The target was pyridoxine/pyridoxamine 5'-phosphate oxidase from Streptomyces.

Target sequence: MTPFGGFDSVTTSLLDDKNFATLATVNPDGGPQTSVVWYVREGDTVLISVTANRKKARNIERDPRVSLAVFDLSNPYRSAEIRGTAELLPDPDKVLPKRLSQRYLGEDPPPETASRLIVRITPERVNGFTV

Starting minibinder sequence: SVKEYFEKIYFLAMAFLFNDDDDDDESGEKKKKKKKKIAIILIKAMKLYQIFKKNGDTGPEKELKSLYKLLKEIIRQ

Folding the sequences together gives this model.
């Protein structure tokens, strides 16, 4: 594991490619909960859009510890685990879902009435792997 | 392109199938039915993409476009 002083170029390239991420959050009993998410890197952070009141949002509000795993879909030996702290930020104009839909689908998302929050992950440890 | 529509289907379907939390309020039967429809679309799209990958046949593009439209409709429901 590498102490965090900013993403290195390999991790930046991996995160900037279009890949899935697996987000781990902490349940009330201390056990893990995972889900597959879209993400976007913003500087030395990672942003994820979540629907308010979903389990991952409730978990982060109670316990901000998270882990994010990403691997290259076409070469799974390019991978990274990002351990860090998440914060929930308001997104009343749903800017992040639009940004993510453009990134992954090349189009705007359909209208939705559900509230959205931004999960901003500040990394504390990054464990990258490449061959 | 065939690749473009397959990727749209893949990223949208996989995110929906695996972004769901344990505590979701939706009834288990309705959720299971919706996920089954989405999985069928993904499986069909994967088969069409395999035809393209095998011999470069662009014939599946129209059907992939139709599958993507259907996927968006099911997710919106």
């Amino acid at each position: 594991m590498t102490p965090f002083g900013g993403f290195d170029s390999v991790t930046t390239s991996l995160l900037d490619d279009k890949n899935f991420a697996t987000l781990a959050t902490v349940n009330p009993d201390g056990g893990p909960q995972t889900s597959v998410v879209w993400y976007v890197r913003e500087g030395d952070t990672v942003l994820i859009s979540v629907t308010a009141n979903r389990k991952k949002a409730r978990n982060i509000e109670r316990d901000p510890r998270v882990s994010l795993a990403v691997f290259d879909l076409s070469n799974p030996y390019r991978s990274a685990e990002i351990r860090g702290t998440a914060e929930l930020l308001p997104d009343p104009d749903k800017v992040l879902p639009k940004r993510l839909s453009q990134r992954y689908l090349g189009e705007d998302p359909p209208p939705e009435t559900a509230s959205r929050l931004i999960v901003r992950i500040t990394p504390e440890r990054v464990n990258g792997f490449t061959v | 392109s065939v690749k473009e529509y397959f990727e749209k289907i893949y990223f949208l379907a996989m995110a929906f199938l695996f972004n769901d939390d344990d505590d979701d309020d939706e009834s288990g039967e309705k959720k299971k039915k919706k996920k089954k429809k989405i999985a069928i679309i993904l499986i069909k799209a994967m088969k069409l993409y395999q035809i393209f990958k095998k011999n470069g046949d662009t014939g599946p593009e129209k059907e992939l476009k139709s599958l993507y439209k259907l996927l968006k409709e099911i997710i919106r429901q």

All structures and outcomes below were computed, and none was measured.

Y10Q+F11N+Y68I replaced three binder aromatics. On helix 1, Y10 lay against target F20 and L73, and F11 against target K18, N19, F20, L73 and Y104; Y68 on helix 3 hydrogen-bonded to target E107. In silico, affinity fell far below that of the starting design, the incumbent. No reliable binding mode emerged, perhaps because small polar side chains could not cover this largely hydrophobic patch.

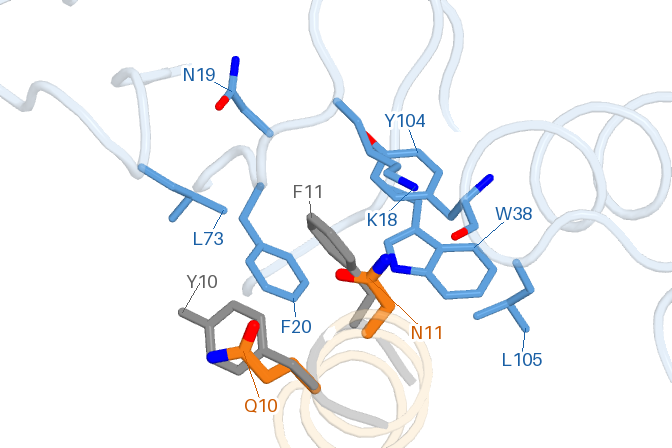
F11N and Y10Q, overlaid on the earlier design's pose, near target F20, L73 and Y104 (old side chains gray, new ones orange, target residues blue). Dashes in these pictures mark polar contacts in a single prediction; a bond that most other predictions lack is treated as absent in the text.

E7L+K8L+F18N altered helix 1, where E7 grazed target K18, K8 bound target E107 and the L105 backbone, and F18 met target V36 through packing and a backbone hydrogen bond. The swaps seemed to hurt predicted binding greatly. The complex could not be modelled with confidence, but leucine cannot form a salt bridge and asparagine offers little to a valine.

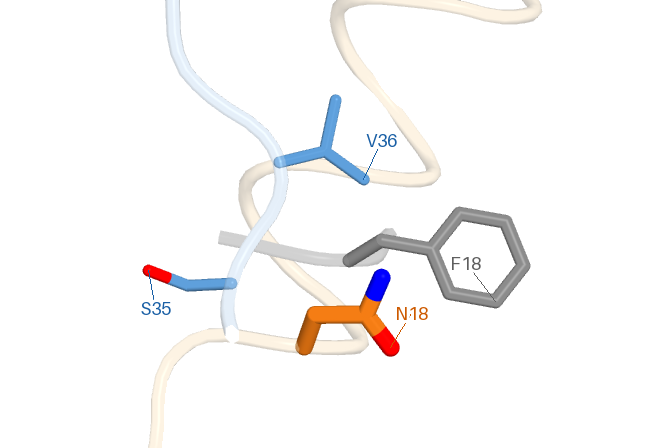
F18N beside target S35 and V36.

F11N+M14A+Y68N changed the binder's central phenylalanine, a methionine resting on target F20, and the tyrosine bonded to target E107. The variant probably bound far worse than the incumbent, by prediction. Its placement was uncertain; all three swaps removed nonpolar bulk, which may have left too little surface to bury.

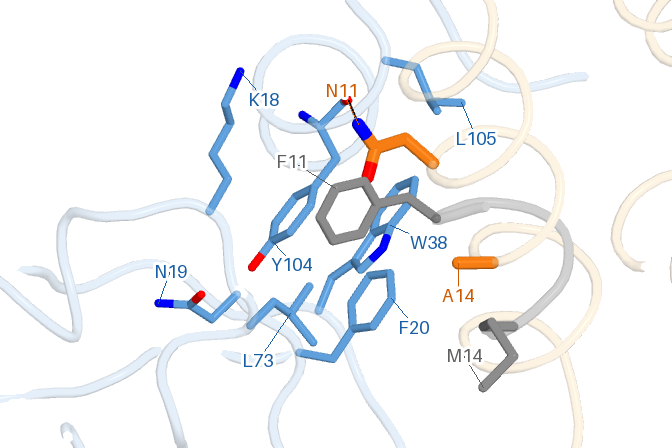
F11N and M14A near target F20, W38 and Y104.

F11L+K72W replaced the ring lying among target K18, F20 and Y104, and a helix 3 lysine paired with target E107. The computed verdict was unfavorable, and no dependable pose resulted. Hydrophobicity alone may not suffice at binder position 11, although the loss of the lysine's charge could also have mattered.

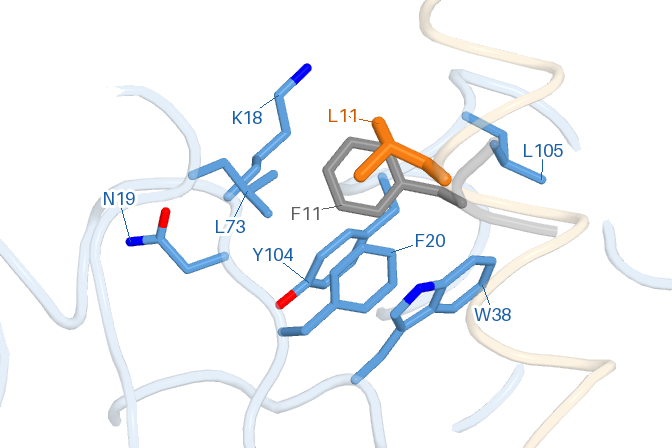
F11L near target K18, F20 and Y104.

K8R+F11V+D21E+K72M changed both binder lysines paired with target E107, the central ring, and a loop aspartate bound to target R54, K55 and K56. The variant was predicted to perform far worse than the incumbent and found no convincing pose. Two swaps conserved charge, making the lost ring and the neutralized K72 the more obvious suspects.

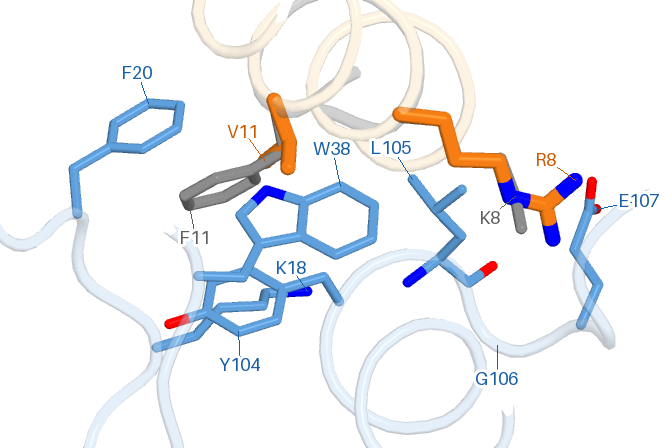
F11V and K8R, overlaid on the earlier design's pose, near target F20, Y104 and E107.

E7L+K8V+D23S affected the binder's light contact with target K18 and its salt bridges from K8 to target E107 and from D23 to target K55 and R58. In silico, affinity declined sharply. The binder could not be placed reliably, possibly because charge pairs were removed on both flanks of the hydrophobic patch.

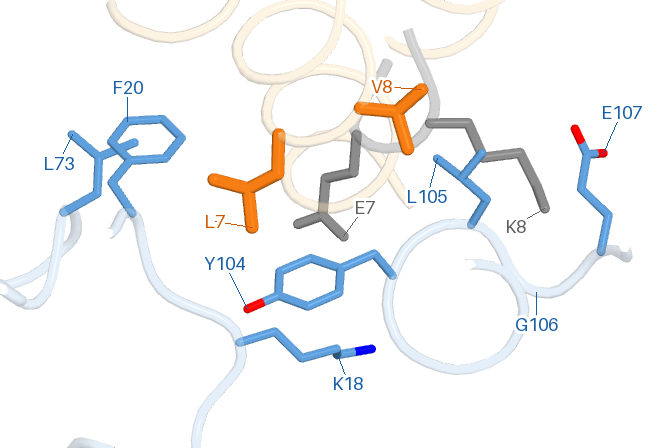
K8V and E7L near target K18, L105 and E107.

F11Y+M14I+N19D+D24E changed two binder residues lying on target F20, a loop asparagine hydrogen-bonded to target K56, and a loop aspartate without a steady partner. The swaps seemed to help predicted binding greatly, and the variant became the incumbent. Y11 kept ring packing and added a hydrogen bond to the target K18 backbone, while I14 stayed on target F20. D19 formed salt bridges with target R54 and K56, and E24 with target R58. Binder D20 also engaged target Q33, R54 and K56, as D21 drew away from R54. A better-anchored ring and closer charge matching were both plausible causes, but no swap was isolated.

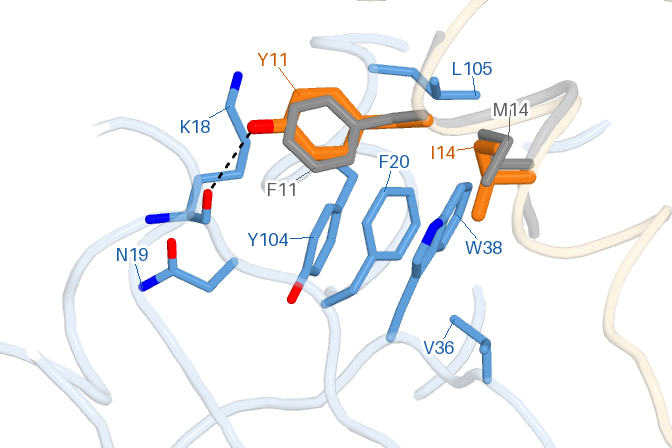
F11Y and M14I near target K18, F20, W38 and Y104.

A15R+D21E+D25L replaced a helix 1 alanine on target W38, a loop aspartate now only brushing target Q33 and K55, and another paired with target R54. The variant probably bound about as well as the incumbent, by prediction, and was not kept. R15 still lay on target W38 but approached the like-charged target R116, E21 remained peripheral, and L25 lost the salt bridge. That outlying charge pair appeared dispensable, unless another swap compensated.

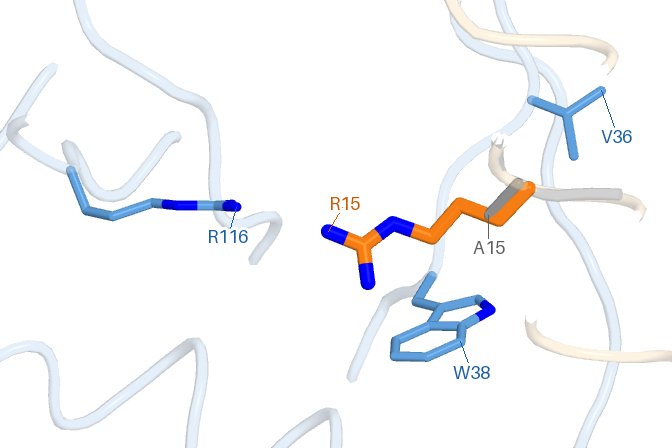
A15R near target V36, W38 and R116.

Y10F+Y11K changed the binder tyrosine on target F20 and L73 and its neighbor, which sat among target K18, F20, W38 and Y104. The computed verdict was strongly unfavorable. F10 touched only target F20. K11 kept its backbone hydrogen bond to target W38 but packed only against Y104. Replacing a broad ring with a flexible, charged chain was the likelier cause.

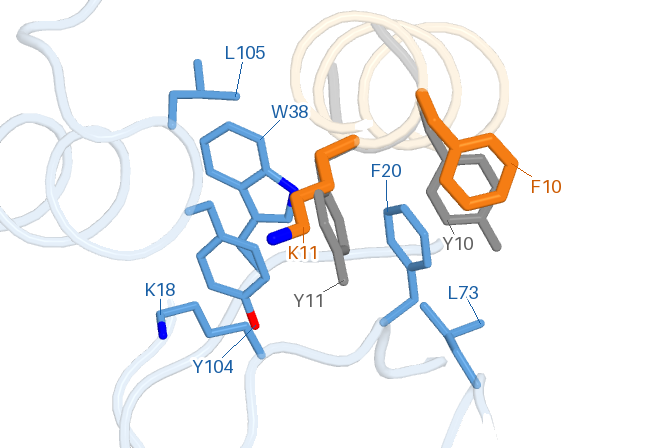
Y11K and Y10F near target K18, F20, L73 and Y104.

Y11K+D19T+D21T altered the same central tyrosine, the binder aspartate bridging target R54 and K56, and the peripheral D21. The variant was predicted to perform far worse than the incumbent, with no trustworthy pose. It presumably weakened both the aromatic core and the loop's attraction to the basic patch.

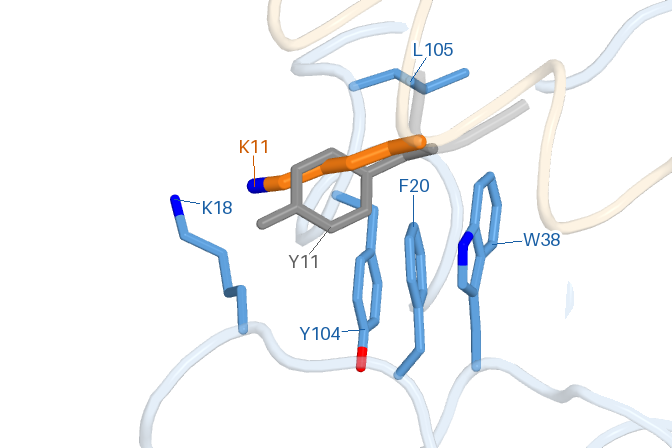
Y11K near target F20, W38 and Y104.

A15P+I38V changed the binder alanine on target W38 and a helix 2 isoleucine with no steady target contact. In silico, affinity improved, and both swaps were carried forward. P15 touched target F20 as well as W38, V38 stayed off the interface, and binder D20 lost a backbone hydrogen bond to target R54. Proline often disrupts helices, but here its compact ring may have fitted usefully against the two aromatics.

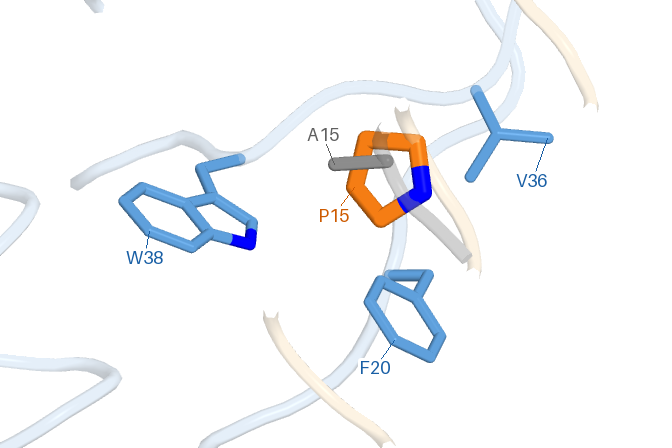
A15P near target F20, V36 and W38.

Y10A+L12H+D20E replaced the binder ring on target F20 and L73, a helix 1 leucine on target L105, and a loop aspartate against target Q33, S35 and K56. The swaps seemed to hurt predicted binding severely. A10 hardly reached target F20, and H12 put a polar ring on target L105. E20 left target Q33 and S35, though it kept the K56 salt bridge and added hydrogen bonds. Poorer hydrophobic packing may have outweighed those additions.

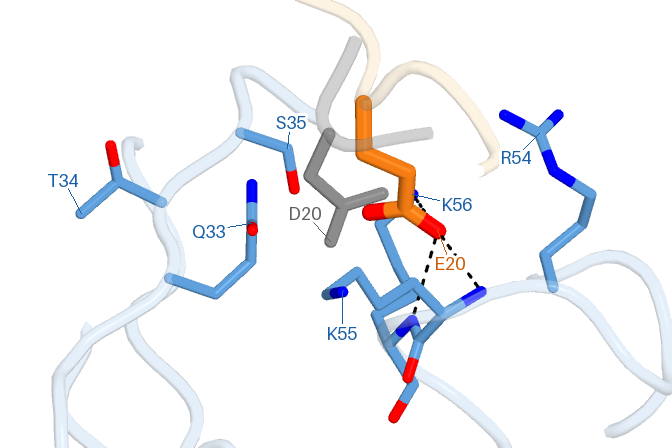
D20E near target Q33, S35 and R54 to K56.

K8V+I14V+D19N+K31H changed binder residues contacting target E107 and L105 (K8), F20 (I14), and R54 and K56 (D19), plus a helix 2 lysine near the like-charged target R54. The variant probably bound worse than the incumbent, by prediction. Both valines made nonpolar contacts and H31 removed the repulsion, but V8 lost its salt bridge and N19 only hydrogen-bonded to target K56. Binder D21 replaced D20 in pairing with that lysine. The net loss of charge pairs was a likely cause.

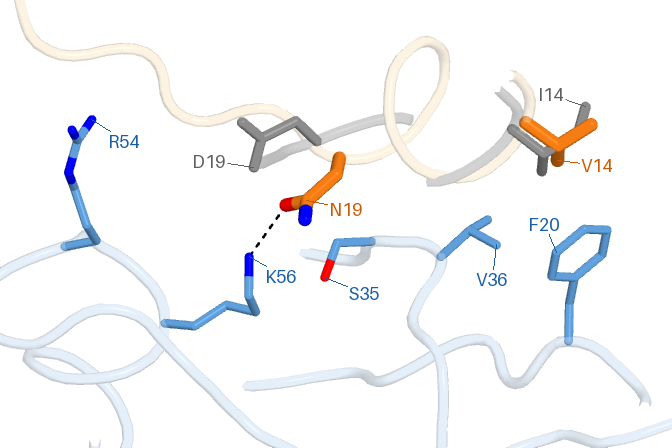
D19N and I14V near target F20, R54 and K56.

K8Q+L12I altered the two binder residues at target L105, of which K8 also paired with target E107. The computed verdict was unfavorable. Q8 kept the hydrogen bond to the target L105 backbone without the salt bridge, I12 still touched L105, and binder P15 shifted from target W38 to V36. Either the missing charge or the branched isoleucine could have unsettled the helix.

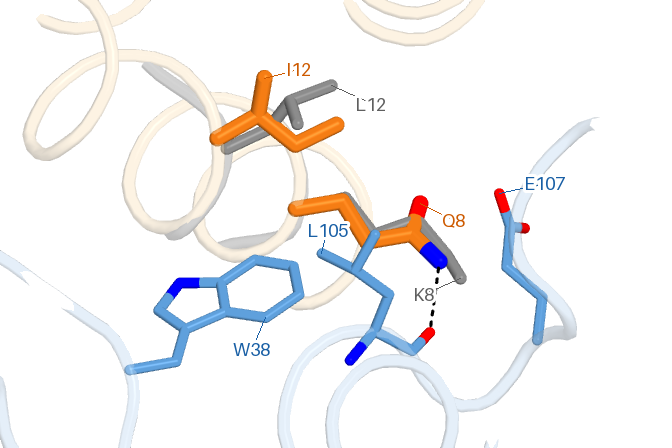
K8Q and L12I near target W38, L105 and E107.

L12Y+I14L replaced the binder's aliphatic contacts with target L105 and F20, respectively. The variant was predicted to perform far worse than the incumbent. Yet both contacts persisted, and Y12 also reached target W38. The contacts did not explain the decline, though side-chain shape may have mattered.

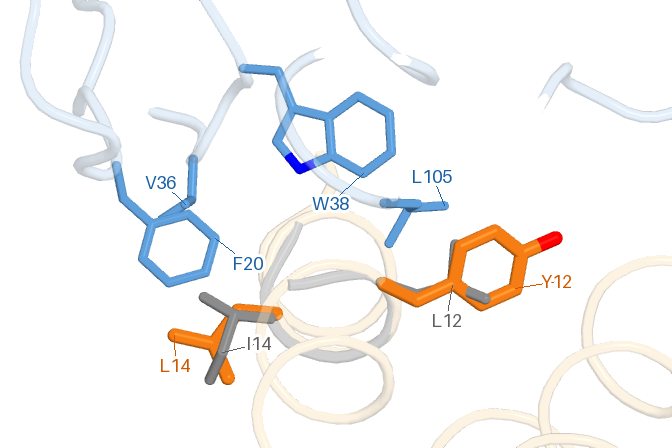
L12Y and I14L near target F20, W38 and L105.

P15G+D19N+K32E+L48Y changed the binder proline on target F20 and W38, the aspartate bridging target R54 and K56, and two helix 2 residues off the interface. In silico, affinity dropped steeply. G15 only skimmed target F20, N19 made a hydrogen bond in place of the salt bridges, and E32 and Y48 stayed clear of the target. Binder D20 lost its packing on target Q33 and S35 and ceded K56 to D21. An unfilled space at W38 and weaker charge pairing probably both contributed.

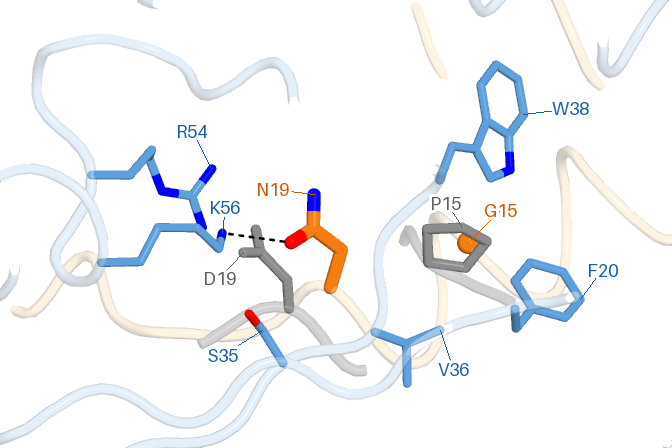
D19N and P15G near target F20, W38, R54 and K56.

K8S+Y10W+P15R+Y68F altered both binder residues K8 and Y68, which bonded to target E107, along with Y10 on target F20 and L73 and P15 on target F20 and W38. The swaps together seemed not to matter for predicted binding, and the incumbent stayed. S8 and F68 lost their polar bonds, while W10 retained both partners and R15 retained target W38. Binder Y11 gained packing on target W38, and D20 a backbone hydrogen bond to target R54. These gains may have offset the losses; evidently K8 was not indispensable in the models.

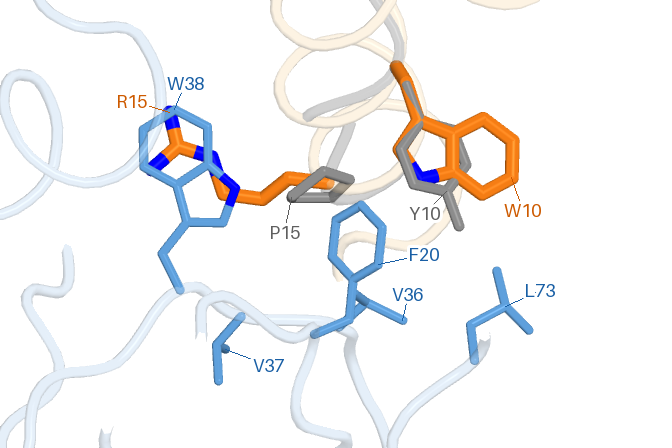
P15R and Y10W near target F20, W38 and L73.

Y10F+G28K+L70K changed the binder tyrosine on target F20 and L73 and two residues on helices 2 and 3 without steady target contacts. The variant probably bound better, by prediction, and became the incumbent. F10 kept both partners, binder Y11 gained target L73, and neither lysine engaged the target. The aromatic pair may have seated more snugly, or the lysines may have acted through the binder's fold. This also suggested that Y11K had driven the earlier decline of Y10F+Y11K.

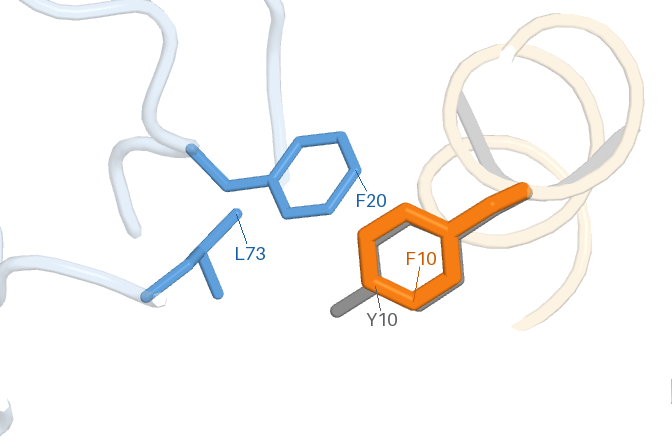
Y10F beside target F20 and L73.

That variant was the best overall. It carried Y10F+F11Y+M14I+A15P+N19D+D24E+G28K+I38V+L70K, had a confidently modelled interface, and was predicted to bind far better than the starting design.

Final sequence: SVKEYFEKIFYLAIPFLFDDDDDEDESKEKKKKKKKKVAIILIKAMKLYQIFKKNGDTGPEKELKSLYKKLKEIIRQ

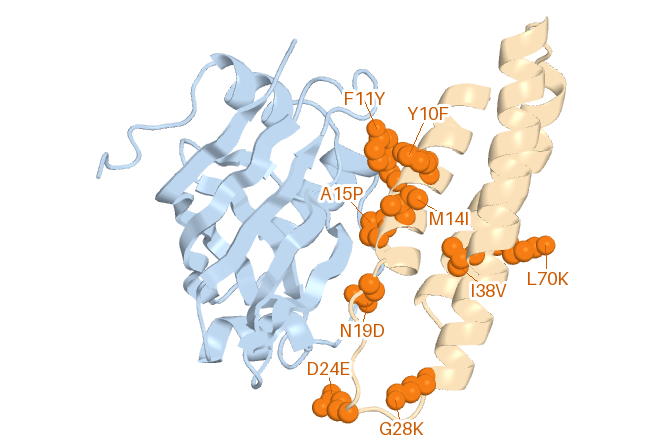
The final complex, with the target pale blue, the binder pale orange and side chains differing from the start as orange spheres.

The predictions favored a hydrophobic helix face over target F20, W38, L73, Y104 and L105, flanked by complementary charges, although swaps always came in groups and single-position preferences remain inferences. Binder position 11 did best with an aromatic ring, particularly tyrosine, which could also bond to the target K18 backbone. Position 10 suited an aromatic too, with leucine at 12, isoleucine at 14, proline at 15 and phenylalanine at 18 completing the face. Arginine at 15 was tolerated.

On one flank, the models favored an acidic binder loop against target R54, K55, K56 and R58, led by aspartates at 19 and 20 and supported by D22 and E24. On the other, binder K8, Y68 and K72 engaged target E107, though the polar bonds at 8 and 68 could be lost in one combination. Swaps to avoid, on the same predicted evidence, were non-aromatic residues at 10 or 11, departures from leucine at 12, glycine at 15 and neutral residues at 19.